The target was an ABM domain-containing protein from Bdelloidea.

Target sequence: MSSSTVVVVAHVYCRADQMENILSVLRTLTAATRTEPGCIKYDLHQDLSDEKHLTFIEEWENEEALKLHFRTEHFKHGNEQIQAASAKPVEIFKYKKLL

Starting antibody Fv, numbered sequentially along each chain: VH: QVQLPESGPRLVKPSETLSLTCSVSGESISNDNYYWTWIRQHPGKGLEWIGNIDSSGSTNYSPSLKTRLTISIDTSKNQFYLRLNSATAADTAVYYCARVYSNDIGRGNYQFIDNVWGQGTTVTVSS VL: DIVMTQSPLSLPVTPGEPASISCRSSQSVKNEFSNTVLDWYLQKPGQSPQLLIYLVKFRASGVPDRFSGSGSGTYFTLKISRVEAEDVGVYYCMQSAHKTFTFGQGTKVEIK

A model of the two together, with the target as the first chain:
Amino acid sequence: MSSSTVVVVAHVYCRADQMENILSVLRTLTAATRTEPGCIKYDLHQDLSDEKHLTFIEEWENEEALKLHFRTEHFKHGNEQIQAASAKPVEIFKYKKLL
Amino acid sequence: QVQLPESGPRLVKPSETLSLTCSVSGESISNDNYYWTWIRQHPGKGLEWIGNIDSSGSTNYSPSLKTRLTISIDTSKNQFYLRLNSATAADTAVYYCARVYSNDIGRGNYQFIDNVWGQGTTVTVSS
Amino acid sequence: DIVMTQSPLSLPVTPGEPASISCRSSQSVKNEFSNTVLDWYLQKPGQSPQLLIYLVKFRASGVPDRFSGSGSGTYFTLKISRVEAEDVGVYYCMQSAHKTFTFGQGTKVEIK
Repeated sequence: MSSSTVVVVAHVYCRADQMENILSVLRTLTAATRTEPGCIKYDLHQDLSDEKHLTFIEEWENEEALKLHFRTEHFKHGNEQIQAASAKPVEIFKYKKLL
Repeated sequence: QVQLPESGPRLVKPSETLSLTCSVSGESISNDNYYWTWIRQHPGKGLEWIGNIDSSGSTNYSPSLKTRLTISIDTSKNQFYLRLNSATAADTAVYYCARVYSNDIGRGNYQFIDNVWGQGTTVTVSS
Repeated sequence: DIVMTQSPLSLPVTPGEPASISCRSSQSVKNEFSNTVLDWYLQKPGQSPQLLIYLVKFRASGVPDRFSGSGSGTYFTLKISRVEAEDVGVYYCMQSAHKTFTFGQGTKVEIK
């Protein structure tokens, strides 16, 4: 029986002049995302070696919950704003939790 | 190094089928980060996209060619193919195969044709 | 079908000077995730095309920073801040925001 969650690591690479704007966008996105059914964890972190490198560590009940997340208006709007403020595209990795 | 040599007949008679093979070396054609495309360039003209295929055999075709076009894949041979039925002189072109990078967030989040292209093969349709 | 229209089609340049190429789409090139999937390619003489810019503005690996992309909606621009001799060739915009891909007609850049 499958019951494993999906862990997502998403890297955001902000342009130097967009840090304040991108953090405002990410705060709004985080608040809305945490209300979604199946969102277990949705936490933003800053790279200690590169302050312009921000990383989401996320956990979702299953792949279906994650697919529904990508279809929300707050994700689509947030993604557009994030890409506009980014020095390079968002990188997203999905994992099965093993331990 | 990943390479995509094109092969097939360089001369095709009108009304016959234009058939090309793209052989992928240096990586698996089944890599989920990529799918595969055919592009052509008519003499003295710009680039024209023909169609693409992924490792499951799912295709998308240019609307102008769709009725004559078949793209197929053989993962065991690490090859994908172009068949264009009922060839005419208008199909004379340089044909390229190329690799498409696909960012798989939500499948089809974005993609681009990356820098892995074949060298191109000239196909002439003439009697 | 989506049509991609480039201007100019021929662009003679002097090394060291800036150059600009425009690309207009007949309809939106946003995909279902709200990404604007508009790319730029360069085909140097005798070579296969190479990716310069993807997602409107991101430079591909190894592309010098004198190349920049911009635009929104249906109008996009590739700029070369200081043209070099190795920049000659045919530049193409391309959309891949939909199930079909479409190239612009190309802009031939050459030294005058």

All structures and outcomes here were computed rather than measured, with each effect judged by comparing predicted interfaces.

The first trial, VL F58L, sharply decreased predicted affinity. VL Phe58, in CDR-L2, had rested against the target loop at Ala87, Lys88 and Pro89, and the leucine variant could not be placed reliably. Leucine is hydrophobic too, but probably could not replace the ring's broad, flat surface.

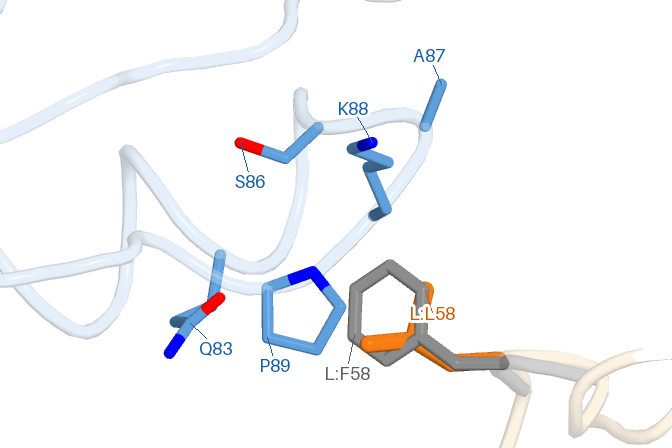
VL F58L overlaid on the earlier pose near target Gln83 and Ser86 to Pro89, with the old side chain gray, the new one orange and target residues blue. In every panel, a dashed line is a polar contact in that particular model; the description keeps to bonds found in a majority of the models.

Pairing VH S56K with VL F33N decreased predicted affinity and left the binding mode uncertain. VH Ser56, in CDR-H2, had made no consistent contact, whereas VL Phe33, in CDR-L1, had touched target Phe70 and formed a backbone hydrogen bond with Asn79. Losing the aromatic contact was a plausible cause, though the lysine may have contributed.

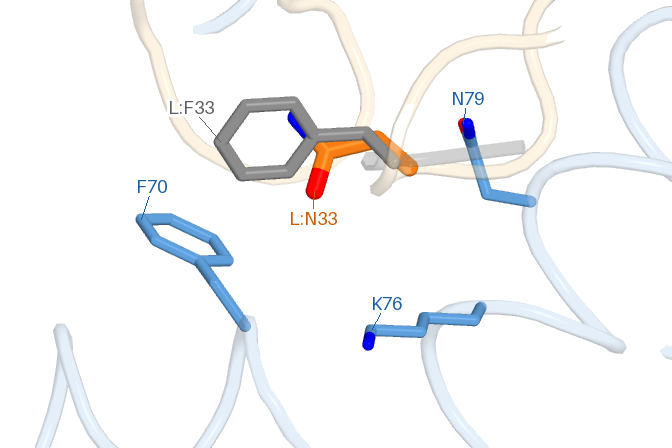
VL F33N overlaid on the earlier pose near target Phe70, Lys76 and Asn79.

With VL F58Q, predicted affinity fell steeply against the incumbent, still the starting design. No dependable pose emerged. A flexible, polar amide was presumably a poor substitute for a ring lying against target Ala87 to Pro89.

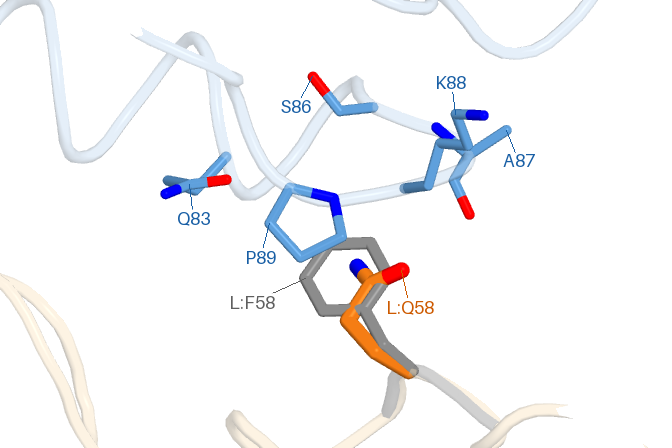
VL F58Q overlaid on the earlier pose near target Gln83 and Ser86 to Pro89.

VL F58Y also brought a large decrease in predicted affinity, again without a reliable pose. Tyrosine adds only a hydroxyl, so aromaticity alone was not enough. The three substitutions together suggested a site sensitive to both shape and polarity.

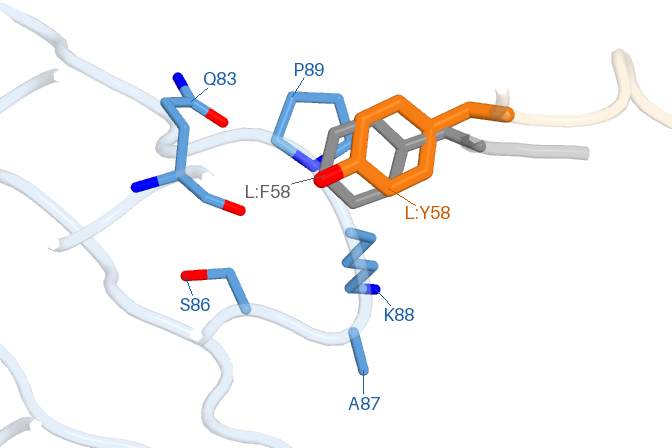
VL F58Y with target Gln83 and Ser86 to Pro89.

VH G108M together with VL N35L greatly increased predicted affinity, and this design became the incumbent. In CDR-H3, methionine reached target Phe75 where glycine had made no regular contact. In CDR-L1, leucine traded asparagine's hydrogen bond to target Asn79 for packing against Asn79 and Gln83. Backbone hydrogen bonds also appeared from VL Thr36 and Leu55 to target Gln83, and from VL Lys57 to target Ser86. Added nonpolar surface may have seated the loops better, but neither mutation could be credited alone.

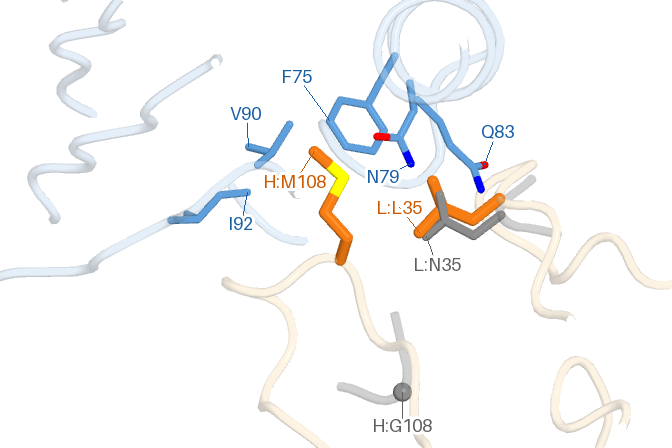
VL N35L and VH G108M with target Phe75, Asn79, Gln83, Val90 and Ile92.

Combining VH I105D with the reversion VL L35N caused a large drop in predicted affinity. VH Ile105 had lain against target Phe70, while aspartate only grazed Phe70, Ile92 and Lys94. VL Asn35 kept neither of leucine's contacts. The pose shifted, bringing VH Arg107 to target Phe70, Phe75 and Val90, but costing the VL Lys30 salt bridge to target Glu80 and other CDR-L1 contacts. Both mutations replaced hydrophobic side chains with polar ones, and either could have been responsible.

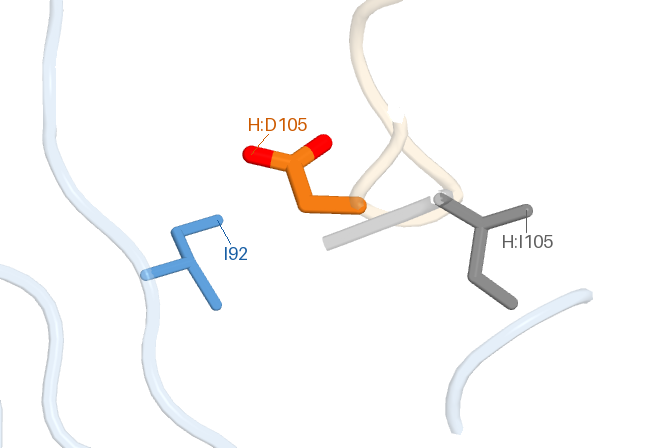
VH I105D near target Ile92, with the old binder overlaid on the new pose.

Predicted affinity decreased heavily with VL K30H plus VL L55Q, and the complex could not be modelled with confidence. VL Lys30 had supplied the salt bridge to target Glu80, which a shorter, mostly neutral histidine would struggle to keep. VL Leu55 had bonded to target Gln83 through the backbone, so any harm from glutamine was harder to explain.

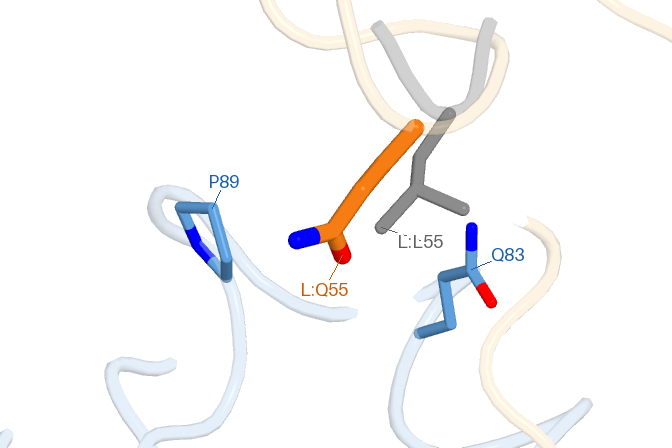
VL L55Q with target Gln83 and Pro89.

The next trial, VL V56K with VL F58L, decreased predicted affinity by a wide margin. VL Val56 had only brushed target Gln83, while VL Phe58 had covered Ser86 to Pro89. The variant had no trustworthy pose. F58L had done as much by itself earlier, so little could be learned about the lysine.

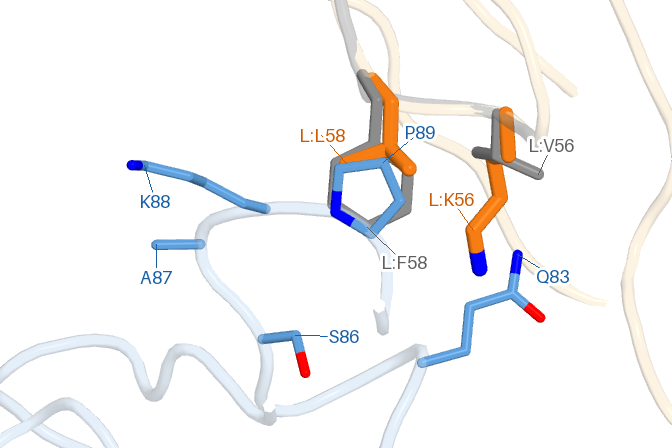
VL F58L and V56K overlaid on the earlier pose near target Gln83 and Ser86 to Pro89.

VH G106P left predicted affinity essentially unchanged. Glycine had skimmed target Phe70 and Lys94, proline skimmed only Phe70, and neighboring VH Ile105 lost its packing against Phe70. CDR-H3 apparently tolerated a stiffer residue here without benefiting, and the mutation was not kept.

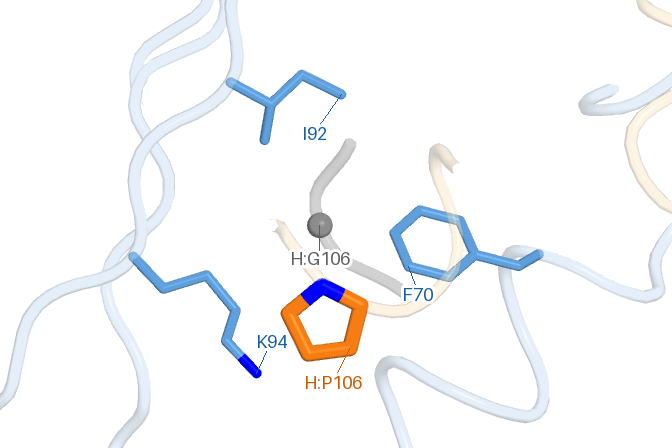
VH G106P with target Phe70, Ile92 and Lys94.

VL S34G increased predicted affinity and was carried forward. Serine had sat against target Lys76, whereas glycine made only glancing contact with Lys76, Glu80 and Gln83. These contacts did not explain the gain, though glycine's small size and backbone freedom may have eased CDR-L1 against the helix.

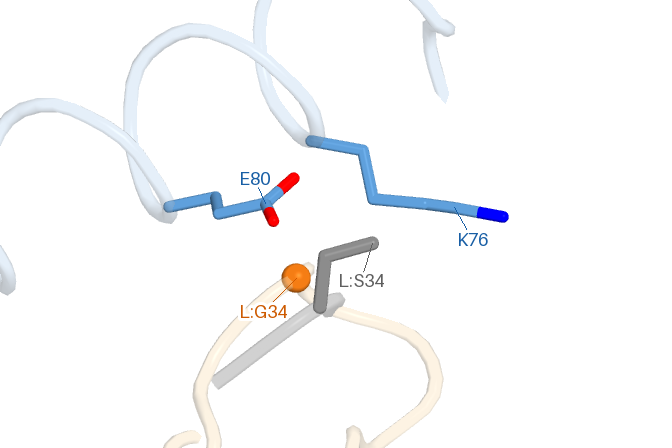
VL S34G with target Lys76 and Glu80.

Introducing VL L35V and VL L55F together decreased predicted affinity. Valine scarcely reached target Asn79 and Gln83, where leucine had fitted closely. VL Phe55 kept the backbone hydrogen bond to target Gln83 and added contact with Pro89. The shorter side chain at VL position 35 seemed the likelier cause, but the pair was not separated.

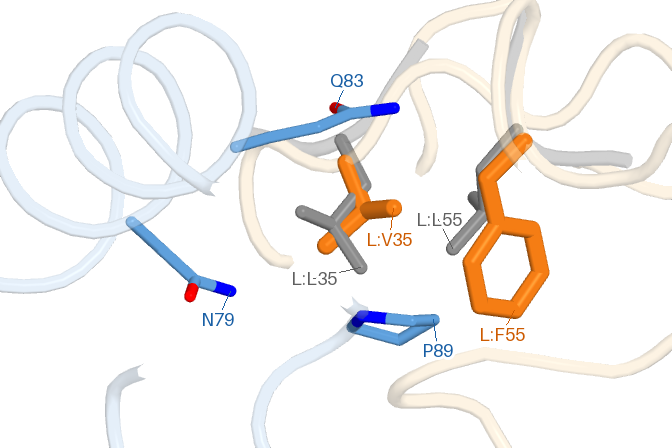
VL L55F and L35V with target Asn79, Gln83 and Pro89.

A decrease in predicted affinity followed VL K30N. Lysine had both leaned on target Glu80 and formed a salt bridge with it, while asparagine was left with a marginal contact. This single mutation suggested that length and positive charge mattered here, consistent with the earlier histidine variant.

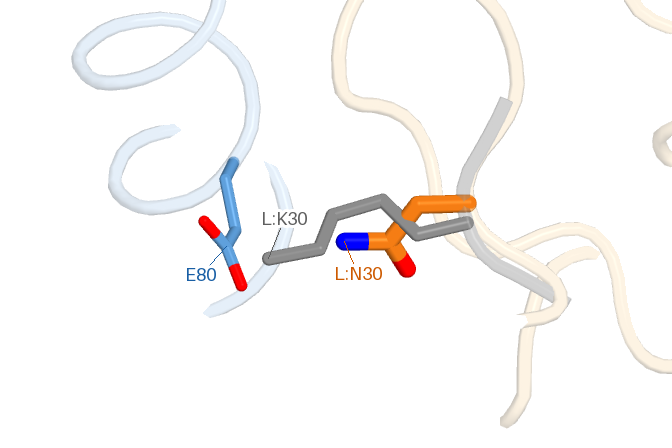
VL K30N with target Glu80.

VH R107Y with VH Q111R increased predicted affinity, giving a new incumbent. VH Arg107 had made no lasting contact, but tyrosine nestled among target Ala10, Phe75, Ile82, Val90 and Ile92 and hydrogen-bonded to Tyr42. A ring with a polar tip seemed well matched to this hydrophobic pocket. VH position 111 had no persistent target contact before or after.

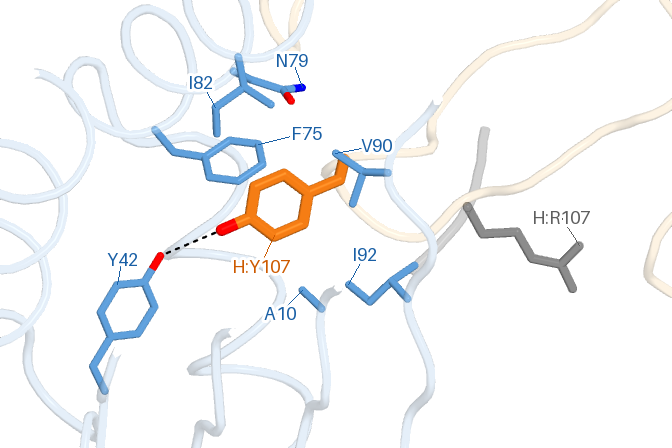
VH R107Y with target Ala10, Tyr42, Phe75, Asn79, Ile82, Val90 and Ile92, with the old binder overlaid on the new pose.

The reversion VH Y107R, which left VH Arg111 in place, decreased predicted affinity. The pocket contacts and the hydrogen bond to target Tyr42 vanished. VL Lys30 also lost its packing against target Glu80, although VL Leu55 gained contact with Pro89. This isolated the tyrosine's contribution, while the value of VH Arg111 remained unclear.

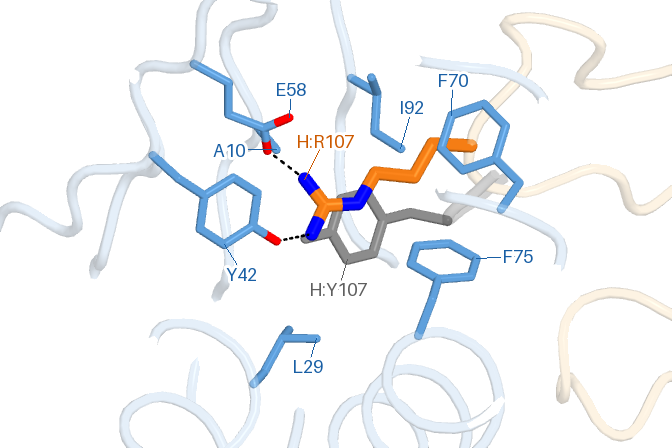
VH Y107R with target Ala10, Leu29, Tyr42, Glu58, Phe70, Phe75 and Ile92.

Under VL T36Y, predicted affinity decreased. Tyrosine kept threonine's backbone hydrogen bond to target Gln83 and added packing and a hydrogen bond with Glu80, while VL Leu55 picked up target Pro89. However, VH Ile105 lost target Ile92, and VH Tyr107 lost Ala10 and its bond to Tyr42. The bulky ring may have gained local contacts at the expense of CDR-H3's fit.

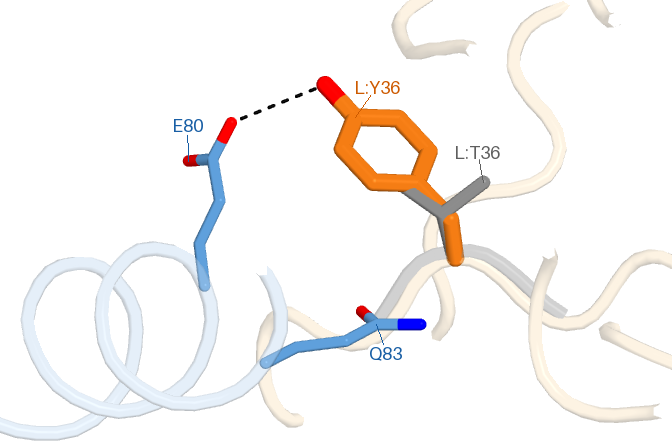
VL T36Y with target Glu80 and Gln83.

The best design overall carried VH R107Y, G108M and Q111R with VL S34G and N35L. Its interface was confidently modelled, and its predicted affinity was far above that of the start.

Final sequence: VH: QVQLPESGPRLVKPSETLSLTCSVSGESISNDNYYWTWIRQHPGKGLEWIGNIDSSGSTNYSPSLKTRLTISIDTSKNQFYLRLNSATAADTAVYYCARVYSNDIGYMNYRFIDNVWGQGTTVTVSS VL: DIVMTQSPLSLPVTPGEPASISCRSSQSVKNEFGLTVLDWYLQKPGQSPQLLIYLVKFRASGVPDRFSGSGSGTYFTLKISRVEAEDVGVYYCMQSAHKTFTFGQGTKVEIK

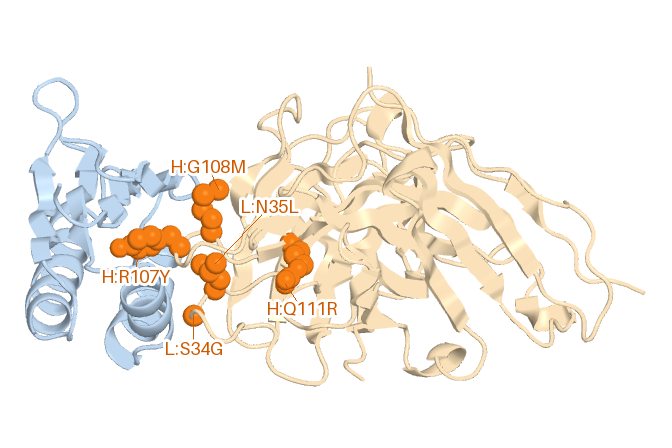
The final complex, with the target pale blue, the binder pale orange and side chains differing from the start as orange spheres.

On the VH side, the predictions favored filling the target's hydrophobic pocket with Tyr107, its hydroxyl reaching target Tyr42. Nonpolar neighbors accompanied it in the final model, with VH Ile105 against target Phe70, Ile92 and Lys94, and VH Met108 against target Val90 and Ile92.

On the VL side, they favored Phe58 on the target's Ser86 to Pro89 loop, a long cationic Lys30 opposite target Glu80, and glycine over serine at position 34. VL Leu35 against target Asn79 and Gln83, and VL Phe33 against target Phe70, were supported only by paired mutations. Backbone hydrogen bonds around target Gln83 and a salt bridge from VL Glu32 to target Arg71 rounded out the interface.

The predictions argued against replacing VL Phe58, even with tyrosine, removing the charge at VL 30, or putting arginine at VH 107 or a bulky ring at VL 36. More tentatively, they disfavored shorter or polar side chains at VL 33, VL 35 and VH 105.